Substitutions in a minibinder against a Henriciella DUF3617 domain-containing protein

Target, the DUF3617 domain-containing protein from Henriciella: MRLKTLAAATALTLFLGGTAAAQGLSVQPGEWRTESRMTGTMQAQGMSMNLPGQTHSSTQCISEEDATFSPDQLAEDGCTTSNVQSTDDSISFDLTCTQQGATINGSMKVSASDGGKTVDGTMNLNGSVPGGGKLDMKGDFSGSHVGACSS

Starting binder: EEEEEEEEEEEEEEEEKREYREAMRSFFQKLKNAKNFMSKEEKLGLEKLYTFMFDLFMKIMYILFKIRRRRRR

Predicted complex (target, then binder):
């Protein structure tokens, strides 16, 4: 039983027929430990080469306000999201970005499990520039809720 | 001479930014070792593409997990 903040549950009629489909992916607020890895390949001048891999890990506090991920948060500065599909514990979508002559197309899939205490996801980005250069990147990421935020 | 001052300011950026720039330099060296000729414009275009895609990836990680990178801008 969640916290019964009935005041927040004002008789505000949910006028969103697609509420579950349009709101994104929710996770449990708190302290999270996350890891990510990015790898990729580059094509230029008829050659294909692997990019150096990069990894990142960190610990962050996710507030209740920030505990819902929505693709709409990416729709800025030359990017558009589309084909958004979501369930109670997953979301996927496509991404198209353009900047300074470069075009990037991508897709992302994110799943939550363990009652919103574990997240796993992948991302594929394919970029190109005038002149025929291309860059493909794949990201894998995961996160786990590890406790309450220390304030 | 003044370009050297700009390089010094970039070297004062966070360590991860430096590693990112070194990775790009290594990438261009790998292309050179493959005996491919790239114009300066093609190299710049690919460098910008790499930077843009990396920044996009980190922005997504920020939005999803609130992973923040300190920026001097």

All structures and binding effects here are model predictions, and experiments might show something different.

1. The first variant changes binder F to W at position 54, I to M at 60 and R to K at 69. In the starting design, the initial baseline, F54 touches target M38, I60 meets target L74, M108 and M123, and R69 has no lasting partner. With these swaps, the binder is predicted to bind much like the baseline, which is retained. W54 adds target Q54 and H56 and M60 adds target F69, without evident benefit.

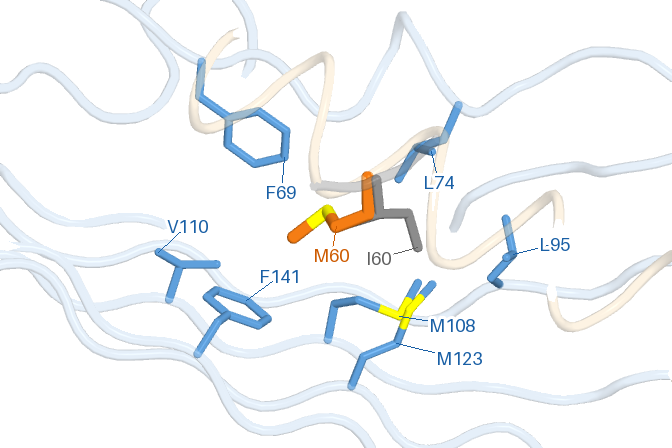
I to M at position 60 (old side chain gray, new orange), with target F69, L74, M108 and M123 in blue. The close-ups each come from a single predicted structure, whose polar contacts are dashed; the text counts only contacts that most of the models share.

2. Binder L becomes A at position 31, A becomes R at 34 and M becomes L at 53. L31 touches target M49, A34 grazes target M47, and M53, in the second helix, lies against strands bearing target I104, L125 and M137. The predicted binding is about as tight as before, and the baseline stays. A31 loses target M49, R34 rests on target M47, and L53 gives up target N126 and G127. Leucine keeps the hydrophobic partners, which may be sufficient here.

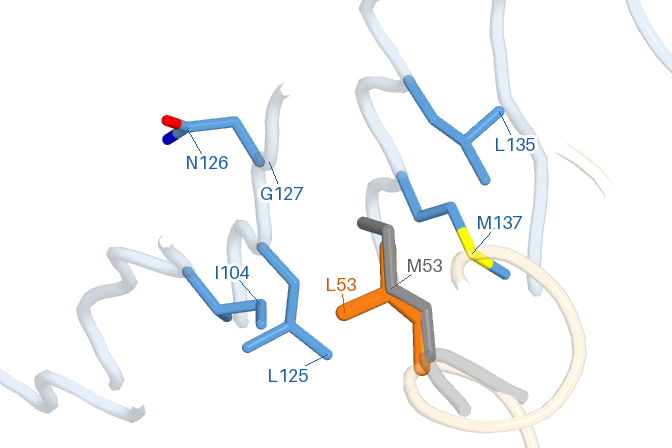
M to L at position 53, with target I104, L125, L135 and M137.

3. The substitutions are L to F at position 46, L to M at 56 and F to V at 65, all in the second helix. L46 contacts target M42 and G133; L56, target L95, C97 and L125; and F65, target T34, V119 and F141. The computed result is a probable impairment, and the variant is dropped. F46 gains target K134 and L135, but M56 keeps only target L125 and V65 only target T34. Poorer packing at 56 may contribute, although no substitution is isolated.

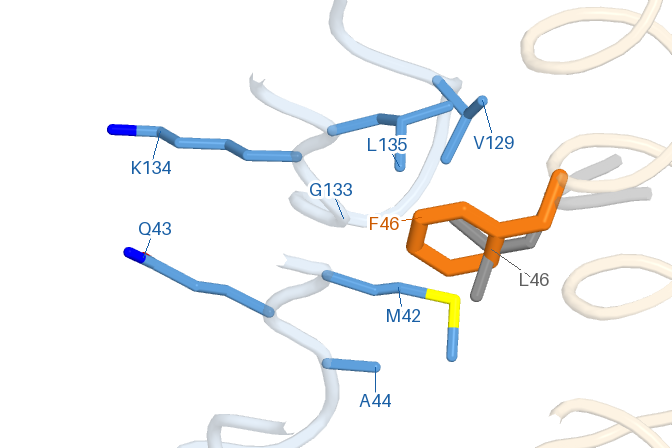
L to F at position 46, with target M42, G133, K134 and L135.

4. This variant changes L to W at position 64 and K to H at 66. L64 sits against target F69 and F141, while K66, just past the second helix, forms a salt bridge with target D66. According to the structural model, the pair decreases binding, so the baseline stands. W64 additionally reaches target L25 and V110, whereas H66 loses the salt bridge and only brushes target Q60 and C61. Either the bulky indole or the missing charge could be responsible.

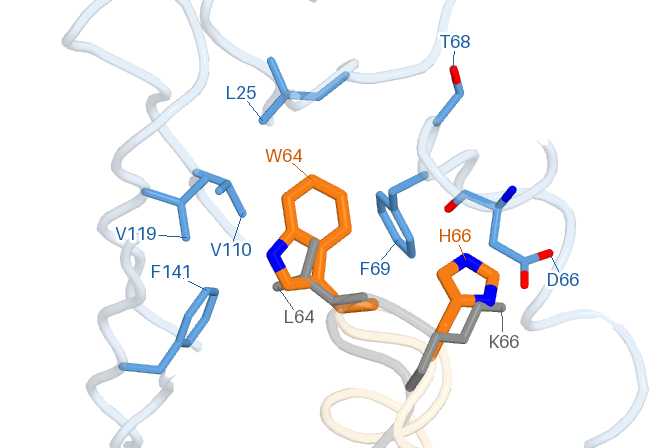
L to W at position 64 and K to H at 66, with target L25, D66, F69 and F141.

5. Binder F becomes L at position 27, and L becomes F at both 56 and 64. F27 touches target M42 and M49; L56, target L95, C97 and L125; and L64, target F69 and F141. Against the target, this variant is predicted to perform worse than the baseline and is set aside. L27 adds target L51, F56 loses target C97, and F64 trades target F141 for M108 and V110. Rigid rings may fit 56 and 64 less well than leucine, though position 27 could also matter.

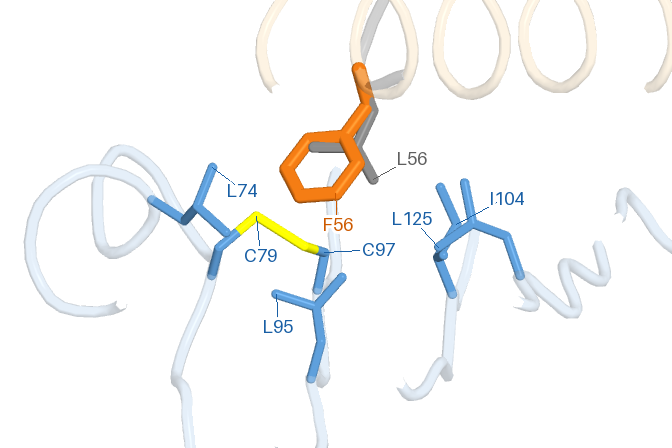
L to F at position 56, with target L95, C97, I104 and L125.

6. The substitutions are N to K at position 36, I to T at 63 and F to H at 65. Loop residue N36 meets target Q45 and M47; I63, target F69, Q73 and L74; and F65, target T34, V119 and F141. With these changes, the modelled binder holds the target about as firmly, and the baseline is kept. K36 retains its partners, T63 loses target L74, and H65 touches target T34 and Q60. Positions 63 and 65 thus appear to tolerate some polarity.

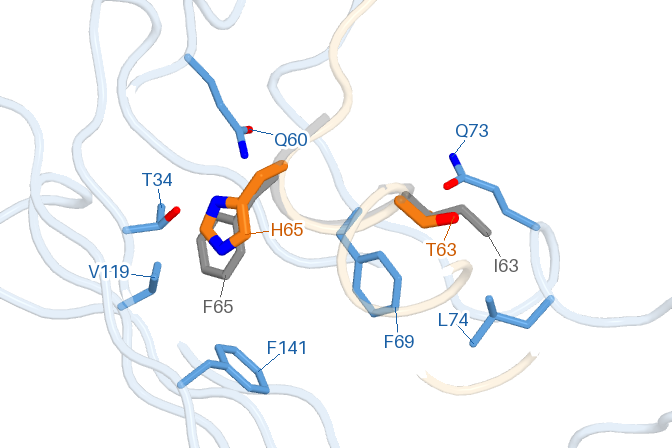
F to H at position 65 and I to T at 63, with target T34, Q60, F69 and Q73.

7. This variant changes L to V at position 64 and F to E at 65. Both original residues contact target F141, with L64 also on target F69 and F65 on target T34 and V119. After these swaps, the design ends up a far weaker predicted binder and is discarded. The binder cannot be placed reliably on the target, so its new contacts are unknown. Shortening one side chain while bringing a negative charge to the same hydrophobic patch plausibly disrupts it.

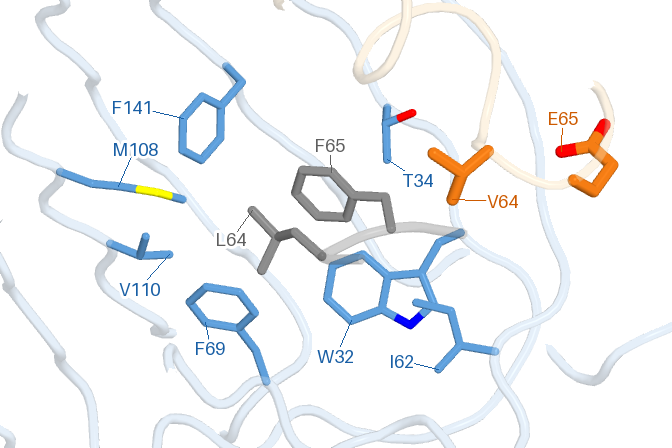
F to E at position 65 and L to V at 64, overlaid on the earlier design's pose, with target T34, F69 and F141.

8. In the first helix, E becomes N at position 9, E becomes Q at 12 and S becomes E at 26. None of the original residues touches the target consistently. The substitutions are expected to leave the binder binding more tightly, and the variant becomes the baseline. N9 still has no partner, Q12 grazes target T55 and H56, E26 lies against target M49, and binder M58 gains target H56. Less negative charge might suit this acidic target, but these modest contacts do not settle the cause.

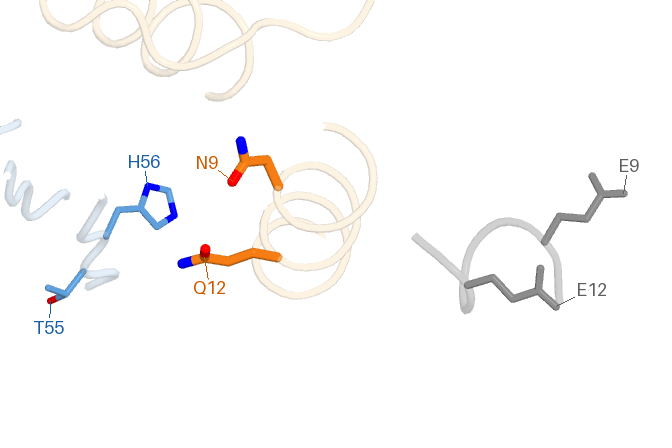
E to Q at position 12 and E to N at 9, with the old binder overlaid on the new pose, beside target T55 and H56.

9. The substitutions are E to Q at position 16 and L to M at 64. E16 touches target Q54 and hydrogen-bonds to target H56, while L64 contacts target F69, V110 and F141. The prediction is a probable wash, leaving the baseline in place. Q16 hydrogen-bonds to target Q54 and T55, and binder Y20 loses target P52. M64 keeps its partners and adds target M108, suggesting that flexible methionine can stand in for leucine.

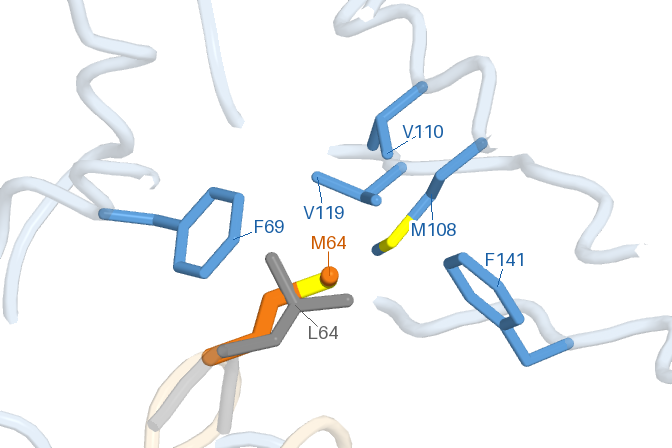
L to M at position 64, with target F69, M108, V110 and F141.

10. This variant changes Y to W at position 20, A to E at 34 and I to K at 63. Y20 contacts target M38, L51, P52 and Q54; A34, target M47; and I63, target F69, Q73 and L74. In the structural model, binding is essentially unaffected, and the baseline stays. W20 spreads onto target T39, G40 and M137, E34 keeps its partner, and K63 exchanges hydrophobic contacts for a salt bridge with target E76. Binder L56 loses target L95, so gains and losses may cancel.

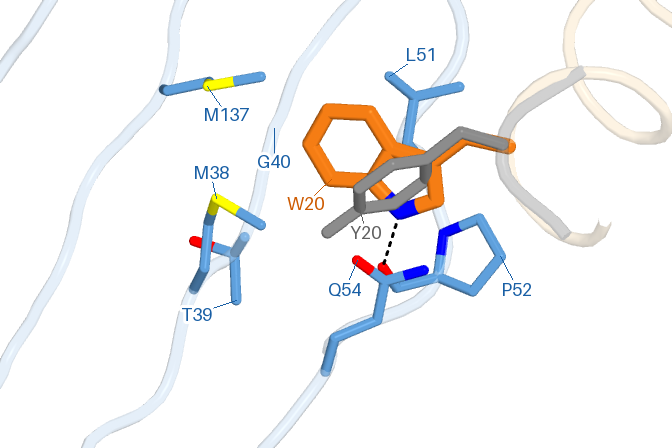
Y to W at position 20, with target M38, L51, P52, Q54 and M137.

11. Binder E becomes I at position 16 and I becomes K at 63. E16 engages target Q54 and H56, and I63 rests on target F69, Q73 and L74. The variant is predicted to outperform the baseline and replaces it. I16 keeps only target Q54, K63 pairs with target E76, and binder Q12 and K66 gain hydrogen bonds to target S57 and Q73, respectively. Lysine plausibly suits this acidic target helix, but it brings no net gain in variant 10, so the accompanying substitutions appear to matter.

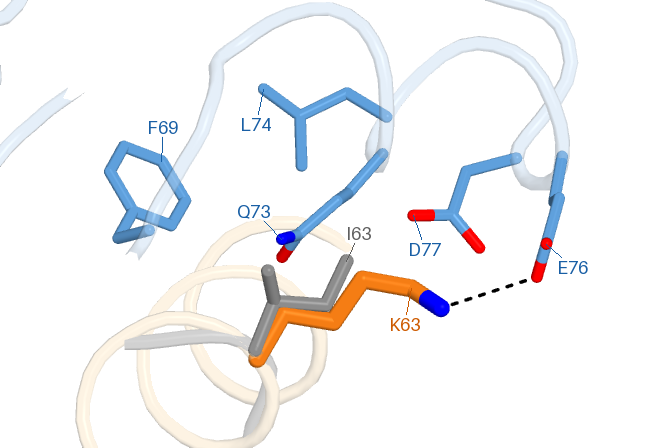
I to K at position 63, with target F69, Q73, L74, E76 and D77.

12. The substitutions are M to Y at position 38, F to T at 52 and Y to H at 62. Binder M38, in the connecting loop, touches target A44 and Q45; F52 meets target Q99 and I104; and Y62 skims target H56. The binder is expected to hold on about as firmly, and none is carried forward. Y38 only grazes target Q45, T52 keeps target Q99, and H62 has no stable contact. An aromatic ring at 52 seems dispensable.

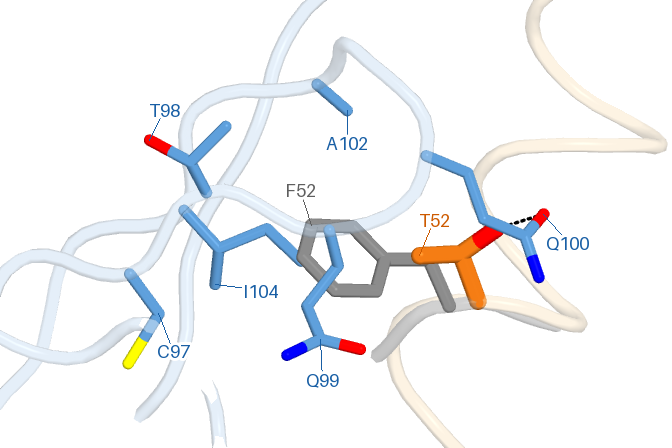
F to T at position 52, with target C97, Q99, Q100 and I104.

13. This variant changes Y to W at position 20 and M to I at 53. Y20 lies on target L51, P52 and Q54, and M53 on target I104, L125 through G127, L135 and M137. With both swapped in, predicted binding ends up much like that of the baseline, which is retained. W20 adds target M38 and M137, while I53 loses only target G127. As with leucine, another aliphatic residue appears adequate at 53.

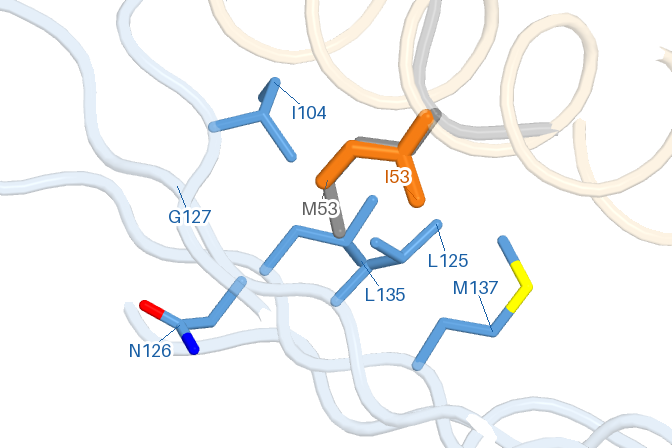
M to I at position 53, with target I104, L125, G127 and M137.

14. Binder Y becomes F at position 20, L becomes V at 31 and I becomes V at 60. Y20 touches target L51, P52 and Q54; L31, target M47; and I60, target L74, M108 and M123. By prediction, these leave the binder binding less tightly, and the baseline stands. F20 exchanges target P52 and Q54 for M42, V31 adds target Q45, and V60 keeps the same partners. The missing hydroxyl at 20 or looser filling at 60 could explain the decline.

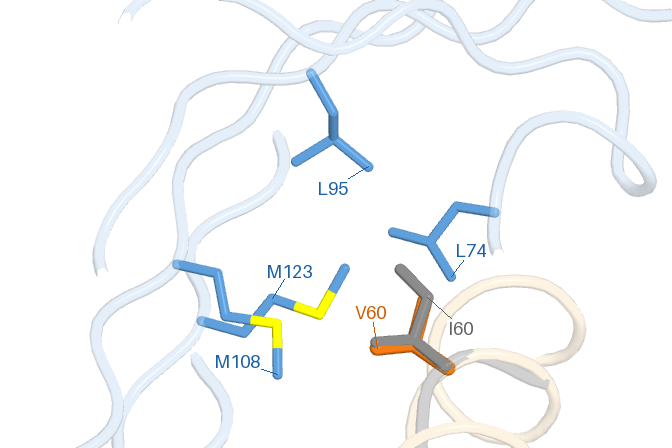
I to V at position 60, with target L74, L95, M108 and M123.

15. The substitutions are M to I at positions 24 and 53. M24 touches target M42, and M53 occupies the strand surface around target I104, L125 and M137. The computed effect is probably neutral, so the baseline is unchanged. I24 retains its partner, I53 again loses target G127, and binder Y20 gains hydrogen bonds to the target backbone at M38 and P52. Preserved hydrophobic character likely accounts for the tolerance.

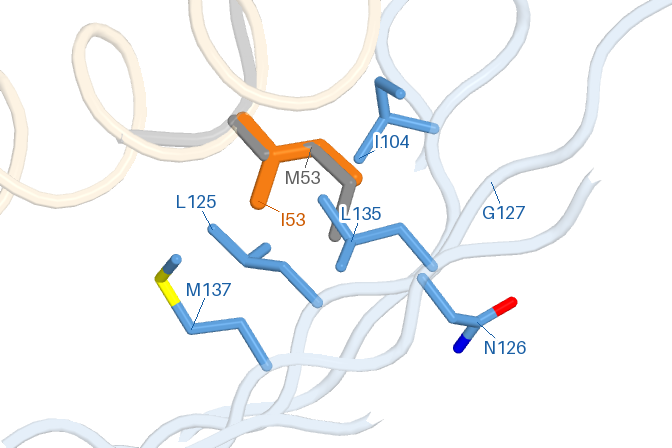
M to I at position 53, with target L125, N126, G127 and L135.

16. This variant changes E to K at position 19, L to V at 31 and F to A at 52. E19 hydrogen-bonds to target Q54, L31 touches target M47, and F52 contacts target Q99 and I104. According to the model, the combination increases binding, and it becomes the baseline. K19 touches target Q54 without the hydrogen bond, V31 adds target Q45, and A52 meets target Q99 and Q100. Binder E42 gains target G131 and G133, and binder L46 gains target V129. Reduced negative charge or a closer fit around alanine may help, but neither is isolated, and V31 also occurs in the less favored variant 14.

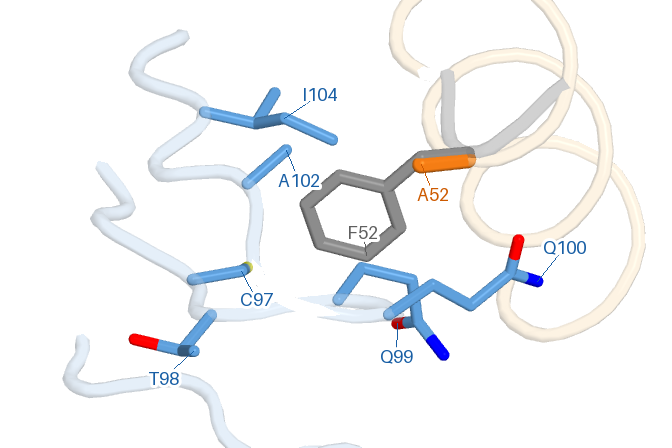
F to A at position 52, with target Q99, Q100, A102 and I104.

Variant 16, which also carries the substitutions of variants 8 and 11, is the best design and is predicted to bind far better than the start.

Final binder: EEEEEEEENEEQEEEIKRKYREAMREFFQKVKNAKNFMSKEEKLGLEKLYTAMFDLFMKIMYKLFKIRRRRRR

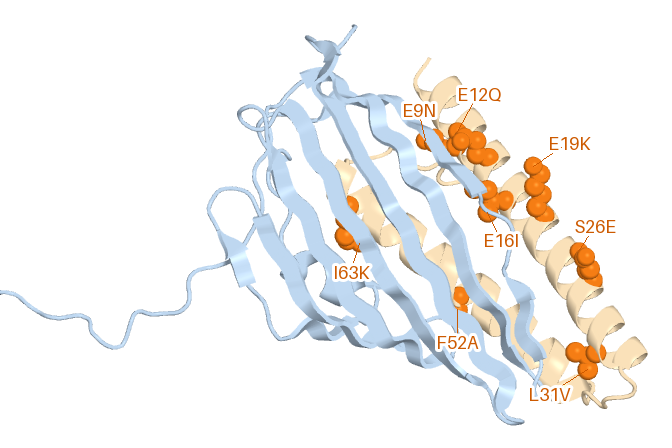
The final complex, with the target in pale blue, the binder in pale orange and side chains that differ from the start as orange spheres.

The predictions favor a hydrophobic face on the binder's second helix, where L46, L49, M53, L56, F57, I60, M61, L64 and F65 cover the target's strands and nearby F69 and L74. Position 53 accepts methionine, leucine or isoleucine, and methionine is tolerated at 60 and 64. On the first helix, binder Y20 and F27 cover the target stretch from M42 to Q54. Around this core, the favored designs have a less acidic first helix, alanine at 52, and lysine at 63 facing target E76 and D77, although these features all arrive alongside other substitutions.

The clearest combination to avoid is valine at 64 with glutamate at 65. Variants that replace L56, put an aromatic ring at 64, or combine F20 with V60 are also predicted to bind less well, again without an isolated cause. Tryptophan at 20 or 54 broadens the contact surface, but no variant carrying it shows a predicted gain.